The target was a thioredoxin domain-containing protein from Candidatus Ruthturnera calyptogenae: MFPNVEGRDFYSNESVLLSDLFSDKVSLVNVWASWCVTCRQEHQMMMNIANNKDLLLIGINYKDTKVDGKRYLEMLGNPFDVILFDPNGKIGLDLGVYATPETFLVNQQGVILHKHIGAIDSKVWEEGFIPHIKKKVI

The starting binder was a nanobody (VHH) of 114 residues: DVQLQESGGGLVQAGGSLRLSCAASGSIDSMLVVGWWRQAPGKEREFVARIILRYLTGLADSVKGRFTISIDSAENTLALQMNRLKPEDTAVYYCFARYGGRYWGQGTQVTVSS

Predicted structure:
Amino acid sequence: MFPNVEGRDFYSNESVLLSDLFSDKVSLVNVWASWCVTCRQEHQMMMNIANNKDLLLIGINYKDTKVDGKRYLEMLGNPFDVILFDPNGKIGLDLGVYATPETFLVNQQGVILHKHIGAIDSKVWEEGFIPHIKKKVI
Amino acid sequence: DVQLQESGGGLVQAGGSLRLSCAASGSIDSMLVVGWWRQAPGKEREFVARIILRYLTGLADSVKGRFTISIDSAENTLALQMNRLKPEDTAVYYCFARYGGRYWGQGTQVTVSS
């Protein structure tokens, strides 16, 4: 089960309980940072995944600053529907994340369907994630 | 695909109010995210307000207490009530929706004169 995590929305600063986001859609939760080289390497893949019409894309901005995180997204594009700000790594700790990037696929009941540590490439996406999404991809 | 059309923009004096509306070709109640972003000339597009899953409302700090975002299910529209407008609010306002894909309206101009 995905932990019931509370954090601040990156843009609005409103408190968000992450489990509230899972109720209607399969979600992809991606832990990233502006200082993370491997996150940059997968960024185009995340942008491509963001075109998937059946996924809610949630970012966790891990041990970063809003200035740097916003600049990163402005430069490379923003694939996320929602971003939680994790400047002290407390959300990452609750998720058991020790390195970036790390990506979780979570169903509407909060069940972790798949987890990947490191960059997502086409093979990882097609072999690890797609089988759990198949009926909702258009 | 979803088509979004903004309306309600215009010229208003500082301290005044405007109500923006966004009509959608699909059901707004079914959309993952609906919201408003704005872009002033020569500046990057910035977040204004959004609703996630019809429930989680968030506004930018610069507009809290002045702007209200809401869904009118009967009219199938997203609204942005803008009160106590300031010249700094001058921008093109874009309706945004996430419904499988990401969709933007063409924008509506809001101009706040001093």
């Amino acid at each position: 089960m995905f932990p019931n995590v509370e954090g601040r929305d990156f843009y609005s600063n409103e408190s968000v309980l992450l489990s509230d986001l899972f109720s209607d859609k399969v979600s992809l939760v991606n832990v990233w940072a502006s200082w993370c080289v491997t996150c940059r390497q997968e960024h185009q893949m995340m942008m491509n995944i963001a075109n998937n019409k059946d996924l809610l894309l949630i970012g966790i901005n891990y041990k970063d600053t809003k200035v740097d995180g916003k600049r990163y997204l402005e430069m490379l594009g923003n694939p996320f529907d929602v971003i939680l700000f994790d400047p002290n790594g407390k959300i990452g700790l609750d998720l058991g994340v020790y390195a970036t990037p790390e990506t979780f696929l979570v169903n509407q009941q909060g069940v972790i369907l798949h987890k990947h540590i490191g960059a997502i490439d086409s093979k990882v996406w097609e072999e690890g994630f797609i089988p759990h999404i198949k009926k909702k991809v258009i | 695909d979803v088509q979004l059309q903004e309306s309600g923009g215009g010229l208003v004096q500082a301290g005044g109010s405007l109500r923006l509306s966004c009509a959608a070709s699909g059901s707004i109640d079914s959309m993952l995210v609906v919201g408003w972003w704005r872009q002033a000339p020569g500046k990057e597009r910035e977040f204004v307000a959004r609703i996630i899953l019809r429930y989680l409302t968030g506004l930018a700090d610069s507009v809290k207490g002045r702007f209200t975002i809401s869904i009118d299910s009967a009219e199938n529209t997203l609204a942005l009530q803008m009160n106590r407008l300031k010249p700094e609010d001058t921008a093109v306002y874009y309706c945004f929706a996430r419904y499988g894909g990401r969709y933007w309206g063409q924008g509506t101009q809001v101009t706040v004169s001093s």

The site combined acidic target residues (Asp9, Glu14, Asp24, Asp81), hydrophobic ones (Tyr11, Leu21, Val82) and a polar loop from Asn51 to Leu55. The nanobody's CDR1 lay against Lys25 and Asp81, CDR2 covered Leu21 and Val82, and CDR3 reached Asp81 and nearby backbone. Its framework met Tyr11, Ser12 and Glu14.

Numbering is sequential along each chain and follows no antibody scheme. However plausible, the structures and binding effects described here were all computed, and none was measured.

## Candidate 1: R50G

One would expect the R50G variant to bind more weakly than the starting design. Arg50 in CDR2 had formed a salt bridge with the target's Asp9, which glycine cannot do. The variant could not be placed reliably, but losing that charge pair was a likely cause. The start remained the running best.

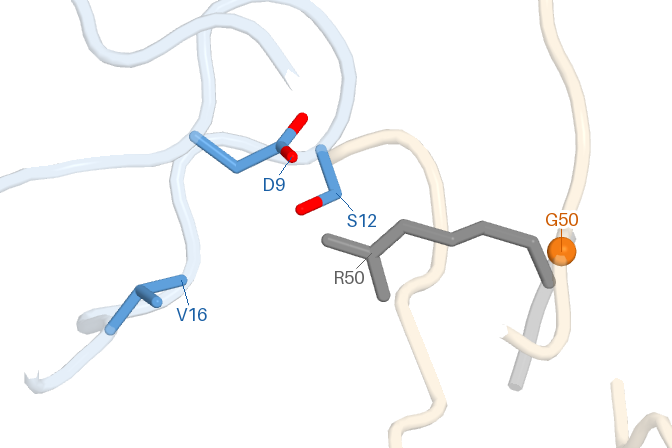
R50G, with the old side chain in gray, the new residue in orange and the target's Asp9, Ser12 and Val16 in blue. Each close-up shows one of several predicted models, with close polar atoms joined by dashes; the text goes by what most predictions agree on, which may be fewer bonds.

## Candidate 2: Y55N

The predicted verdict on Y55N was essentially unchanged binding. Tyr55 in CDR2 had only grazed the target's Asp20, and asparagine found no lasting contact, so the ring apparently contributed little. The mutation was not kept.

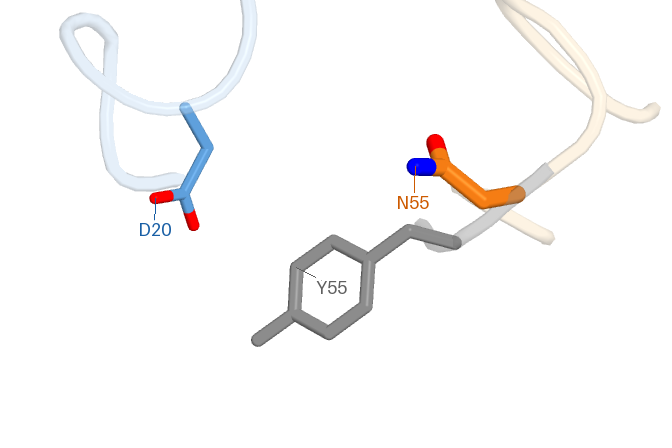
Y55N beside the target's Asp20.

## Candidate 3: R102K

With R102K, predicted binding went down. Arg102 in CDR3 had paired with the target's Asp81, rested on Pro79 and hydrogen-bonded to the backbone of Ala50 and Pro79. The variant gave no dependable structure. Lysine keeps the charge but lacks arginine's branched set of donors, which probably mattered in this arrangement. Arginine stayed.

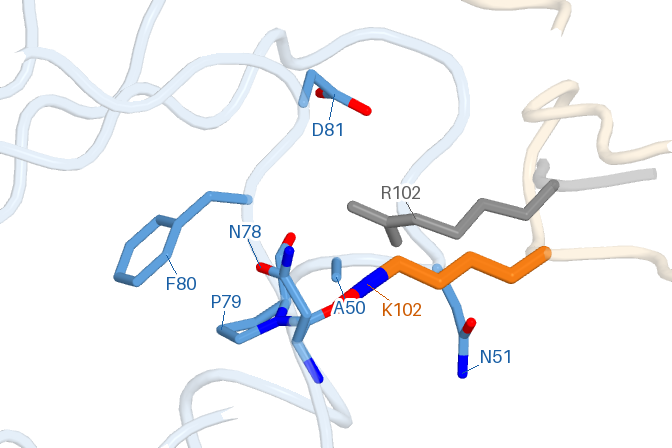
R102K near the target's Ala50, Pro79 and Asp81.

## Candidate 4: L53F/T57W

L53F/T57W weakened modelled binding and was dropped. In CDR2, Leu53 had lain against the target's Leu21 and Asp24, while Thr57 had skimmed Glu14. Both mutations added bulk, but with the complex uncertain, this candidate alone could not assign the loss to either.

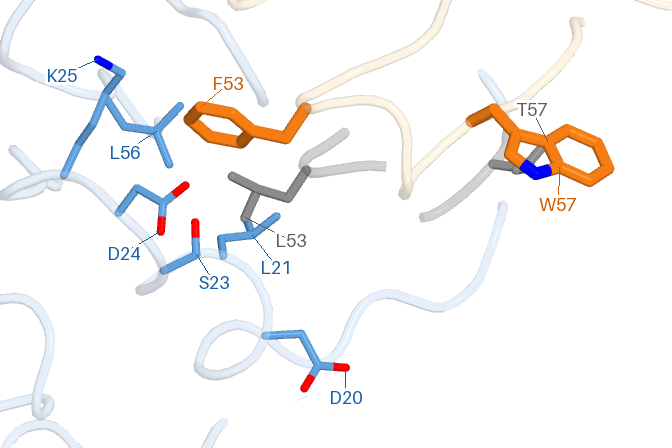
L53F/T57W with target residues including Leu21, Asp24 and Lys25.

## Candidate 5: L53F

The computed binding call for L53F alone was a loss, so leucine stayed. Phenylalanine was thus unfavorable even without T57W. Its placement was unresolved, but a rigid ring may have fitted poorly where leucine met the target's Leu21 and Asp24.

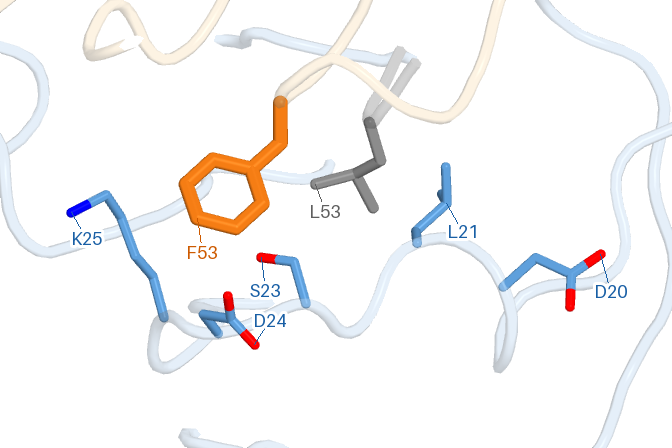
L53F beside the target's Asp20, Leu21 and Asp24.

## Candidate 6: L56V

Compared with the running best, the L56V variant was expected to bind more weakly and was set aside. The binder's Leu56, in CDR2, had made a hydrophobic contact with the target's Leu21. Valine may have been too short to maintain it, though no trustworthy structure showed this.

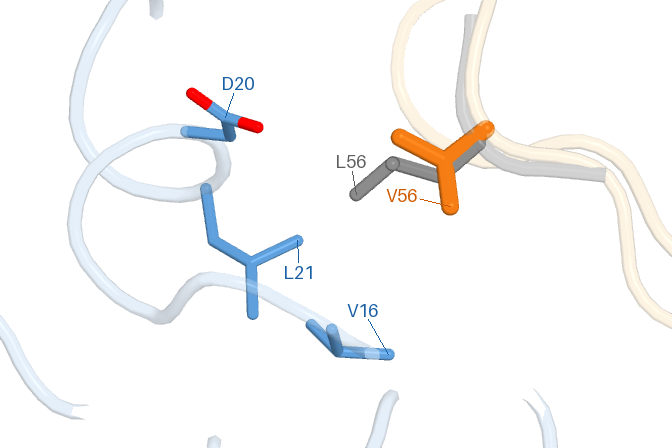
L56V laid onto the earlier design's pose, near the target's Val16, Asp20 and Leu21.

## Candidate 7: G101W

The verdict on G101W was improved predicted binding. Gly101 in CDR3 had made no consistent contact, whereas tryptophan lay against the target's Asn51. A broad ring can cover a flat amide, and the added surface plausibly explained the gain, even though framework Glu44 stopped packing against the target's like-charged Glu74. This became the running best.

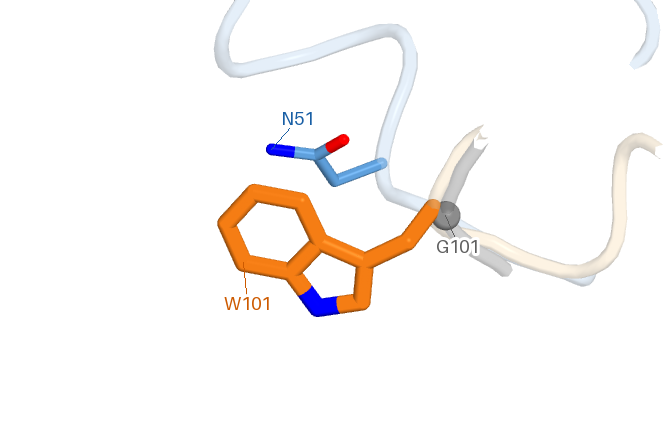
G101W beside the target's Asn51, with the old binder laid onto the new pose.

## Candidate 8: I52M/L59F

With I52M/L59F, computed binding fell sharply, and neither mutation was kept. In CDR2, Ile52 had sat against the target's Val82, and Leu59 had brushed Ser12 and Glu14. No reliable complex emerged. A disturbed hydrophobic fit at 52 or crowding at 59 could each have been responsible.

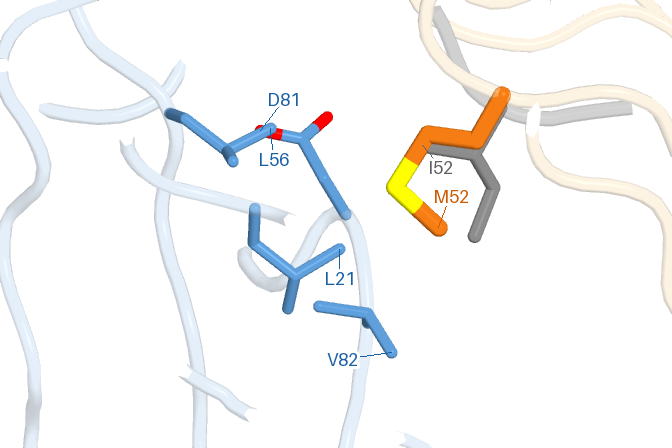
I52M among the target's Leu21, Leu56, Asp81 and Val82.

## Candidate 9: V33Y

V33Y greatly weakened predicted binding and was discarded. Val33 in CDR1 had nestled against the target's Asp81. The variant's position was uncertain, but tyrosine was probably too large for this spot, close to where CDR3 also engaged Asp81.

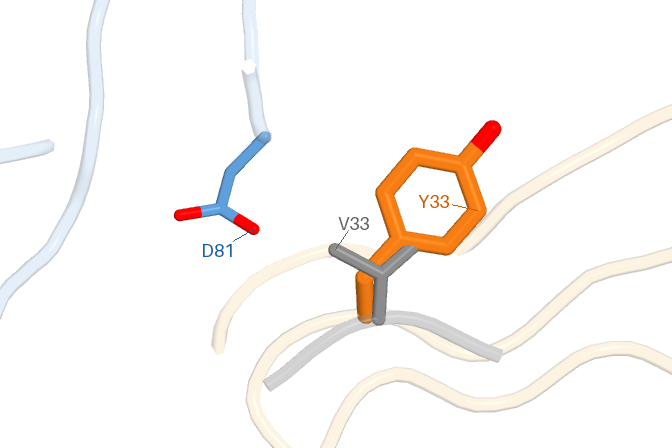
V33Y beside the target's Asp81.

## Candidate 10: G100D

The computed call for G100D was a large gain in binding. Gly100 in CDR3 had lightly touched the target's Ala50, Asn51 and Lys53, and aspartate touched Asn51, Asn52 and Lys53 just as lightly. Elsewhere, the binder's Leu32 gained packing against Lys53.

These contacts hardly explained so large an effect, although a short acidic side chain near Lys53 may have supplied electrostatic attraction. The running best now carried G100D/G101W.

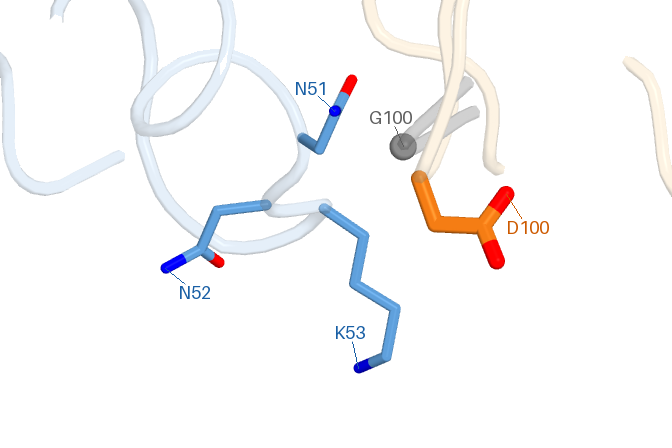
G100D beside the target's Asn51, Asn52 and Lys53.

## Candidate 11: R102F

One would expect R102F to bind far more weakly than the running best. By this stage the binder's Arg102 only skimmed the target's Ala50 and Asn78. Phenylalanine settled against Ala50 and Pro79, and the binder's Leu56 gained contact with the target's Leu21, but the binder's Leu32 lost its packing on the target's Leu56.

The ring may have shifted the binder or covered backbone oxygens without offering hydrogen bonds. Despite its closer local packing, it was rejected.

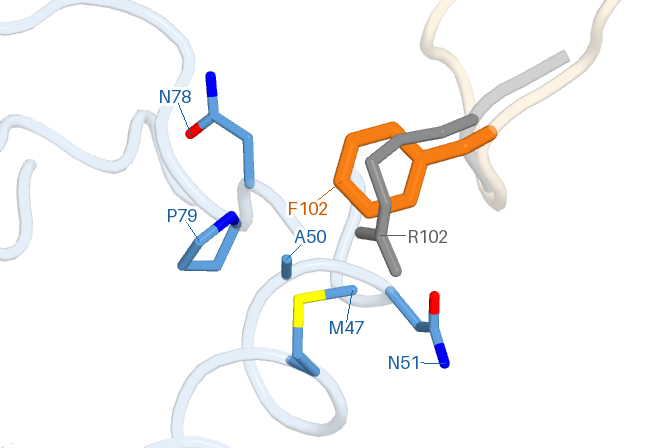
R102F near the target's Ala50, Asn78 and Pro79.

## Candidate 12: D100E

The modelled verdict on D100E was reduced binding. Glutamate made the same faint contacts with the target's Asn51, Asn52 and Lys53, and the binder's Leu53 even gained packing on the target's Leu21, so the contacts did not explain the loss. The longer side chain perhaps positioned its charge less well. Aspartate stayed.

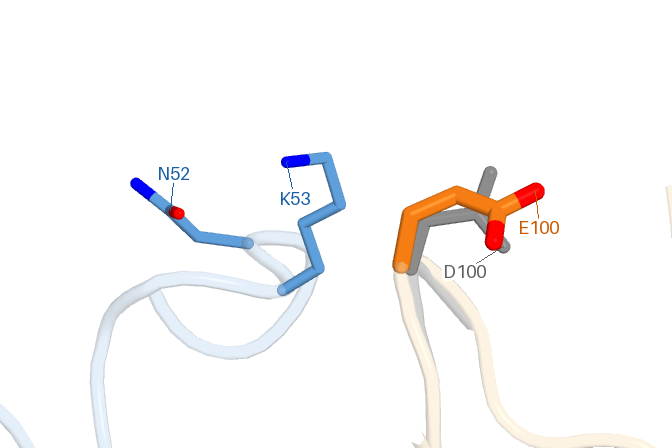
D100E beside the target's Asn52 and Lys53.

## Candidate 13: G58R/R98G

Predicted binding dropped steeply with G58R/R98G, and the pair was discarded. Gly58 in CDR2 had scarcely met the target's Ser12 and Glu14. Arg98 in CDR3, by contrast, had formed a salt bridge with the target's Asp81 and hydrogen bonds to the backbone of Ala50, Asn52 and Leu55. Removing that network was the likelier cause, but the variant had no dependable structure and neither mutation was tested alone.

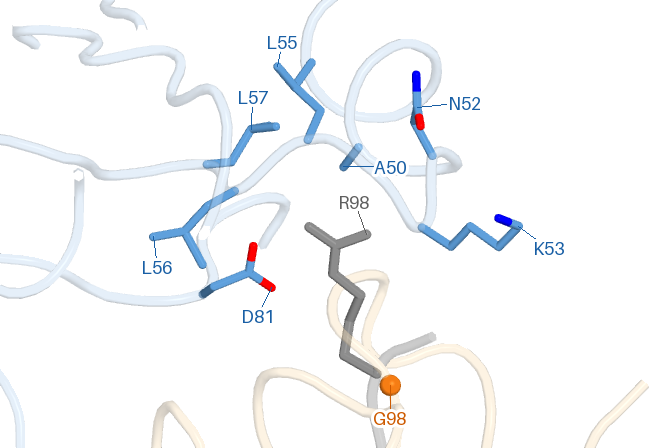
R98G laid onto the earlier design's pose, near the target's Ala50, Asn52, Leu55 and Asp81.

## Candidate 14: L32V/L53I

L32V/L53I severely weakened computed binding and was not kept. Leu32 in CDR1 had lain against the target's Lys53 and Leu56, whereas valine met Asp81 instead. At binder position 53, isoleucine retained leucine's contact with the target's Asp24 but lost that with Leu56. Both seemingly conservative mutations thus withdrew from the same target leucine, a plausible cost that could not be divided between them.

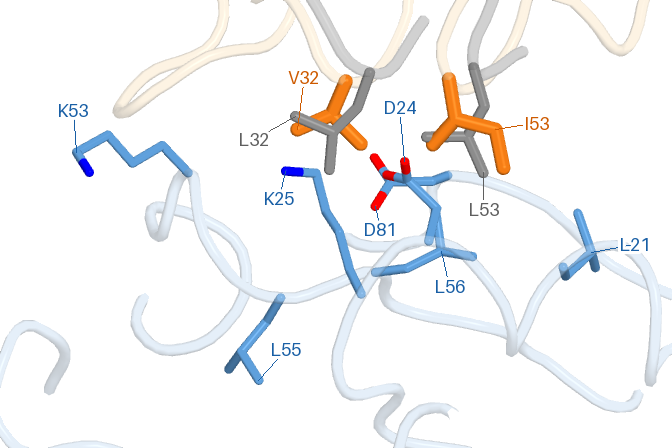
L32V/L53I among the target's Asp24, Lys53, Leu56 and Asp81.

## Candidate 15: Y99T/D100W

The predicted call for Y99T/D100W was a large loss of binding, leaving the running best unchanged. In CDR3, Tyr99 had rested on the target's Lys53, with Asp100 close by. The variant, which could not be positioned with confidence, lacked both that tyrosine and the negative charge, and either could have mattered.

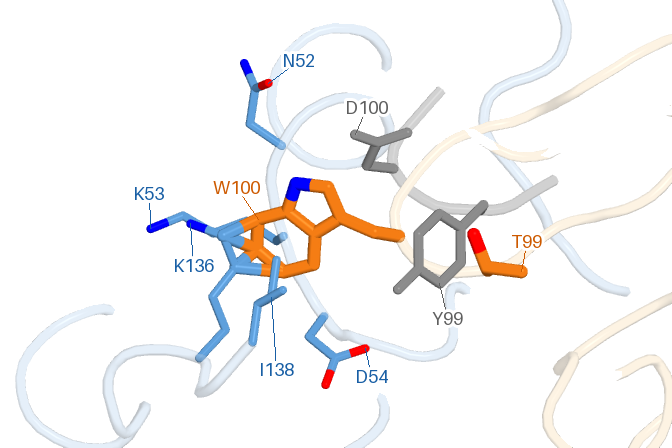
Y99T/D100W with target residues including Asn52, Lys53 and Asp54.

## Candidate 16: Y99T

Y99T alone was expected to bind far more weakly than the running best, so tyrosine stayed. Threonine only grazed the target's Lys53, and a gained contact between the binder's Leu32 and the target's Lys25 did not compensate. An aromatic ring can lie along lysine's hydrocarbon chain and attract its charge, which probably made Tyr99 valuable.

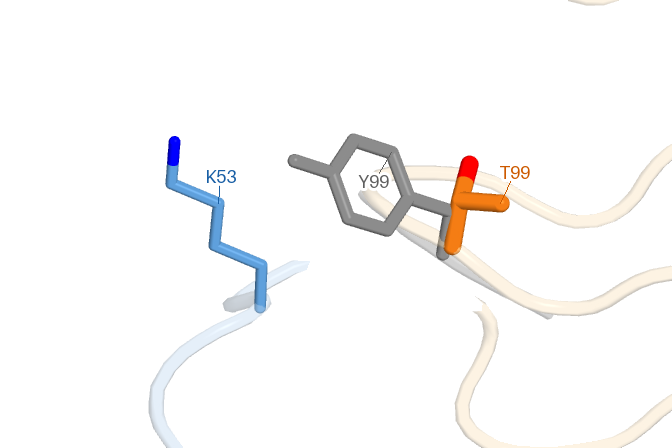
Y99T beside the target's Lys53.

## Candidate 17: R102Q

The computed verdict on R102Q was roughly unchanged binding. Glutamine replaced arginine's slight contacts with the target's Ala50 and Asn78 by a hydrogen bond to the backbone of Asn78. Beside the lysine and phenylalanine results, this suggested that suitable hydrogen-bonding groups mattered more than charge, though lysine was tested in an earlier background. Arginine was retained.

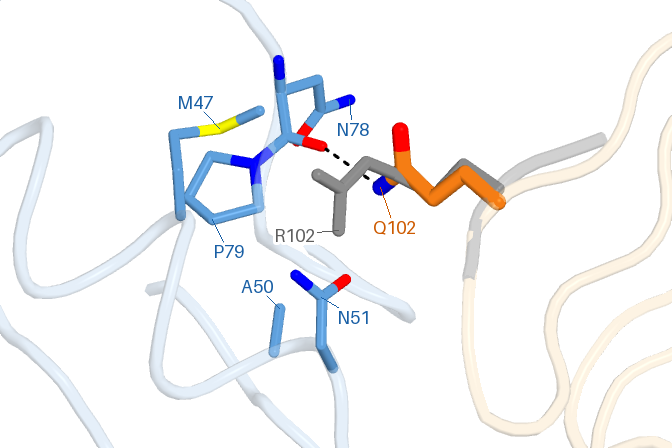
R102Q near the target's Met47, Ala50 and Asn78.

## Candidate 18: V33N/Y55R

With V33N/Y55R, predicted binding went up. Asn33 in CDR1 sat against the target's Asp81, as valine had. In CDR2, Tyr55 had merely brushed the target's Asp20 and Leu21, while arginine hydrogen-bonded to the backbone of Asp20 and formed a salt bridge with Asp24. The binder's Leu53 and Leu56 also gained packing on the target's Leu21, and the binder's Leu59 gained a backbone hydrogen bond to Glu14.

The contacts suggested a better-anchored CDR2, but neither mutation was isolated. Both were carried forward.

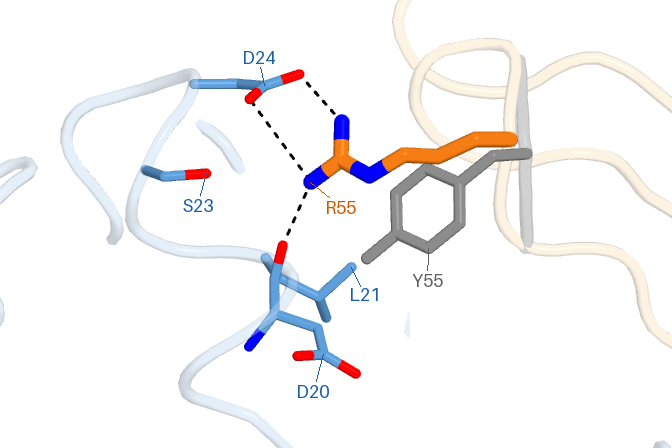
Y55R beside the target's Asp20, Leu21, Ser23 and Asp24.

## The resulting design

The overall best carried V33N/Y55R/G100D/G101W and was predicted to bind far better than the start, with a confidently modelled interface.

Its sequence was: DVQLQESGGGLVQAGGSLRLSCAASGSIDSMLNVGWWRQAPGKEREFVARIILRRLTGLADSVKGRFTISIDSAENTLALQMNRLKPEDTAVYYCFARYDWRYWGQGTQVTVSS

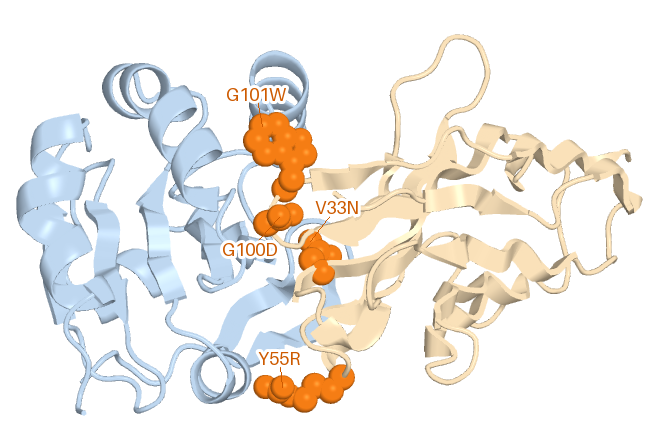
The whole final complex, with the target in pale blue, the binder in pale orange and the side chains that differ from the start as orange spheres.

The predictions favored a binder that answered the target's acidic residues with long basic side chains: Arg50 for Asp9, Arg55 for Asp24, and Arg98 for Asp81 and the adjacent backbone. Framework Lys64 paired with the target's Glu14, and framework Trp37 and Phe47 covered its Tyr11, although these three positions were never varied.

Against the target loop from Asn51 to Lys53, the favored CDR3 offered an aromatic ring at 99, a short acid at 100 and tryptophan at 101. Around the target's Leu21, Leu56 and Val82, the preferred binder kept leucines at 32, 53 and 56 and isoleucine at 52, with 32 and 52 tested only in pairs. Binder position 33 suited a compact residue, and 102 accepted arginine or glutamine.

The predictions disfavored aromatic rings at binder positions 33, 53 and 102, shorter side chains at 50, 56 and 99, and a longer acid at 100. Preserving charge or hydrophobicity was often not enough, because this surface also appeared to select for side-chain length and shape.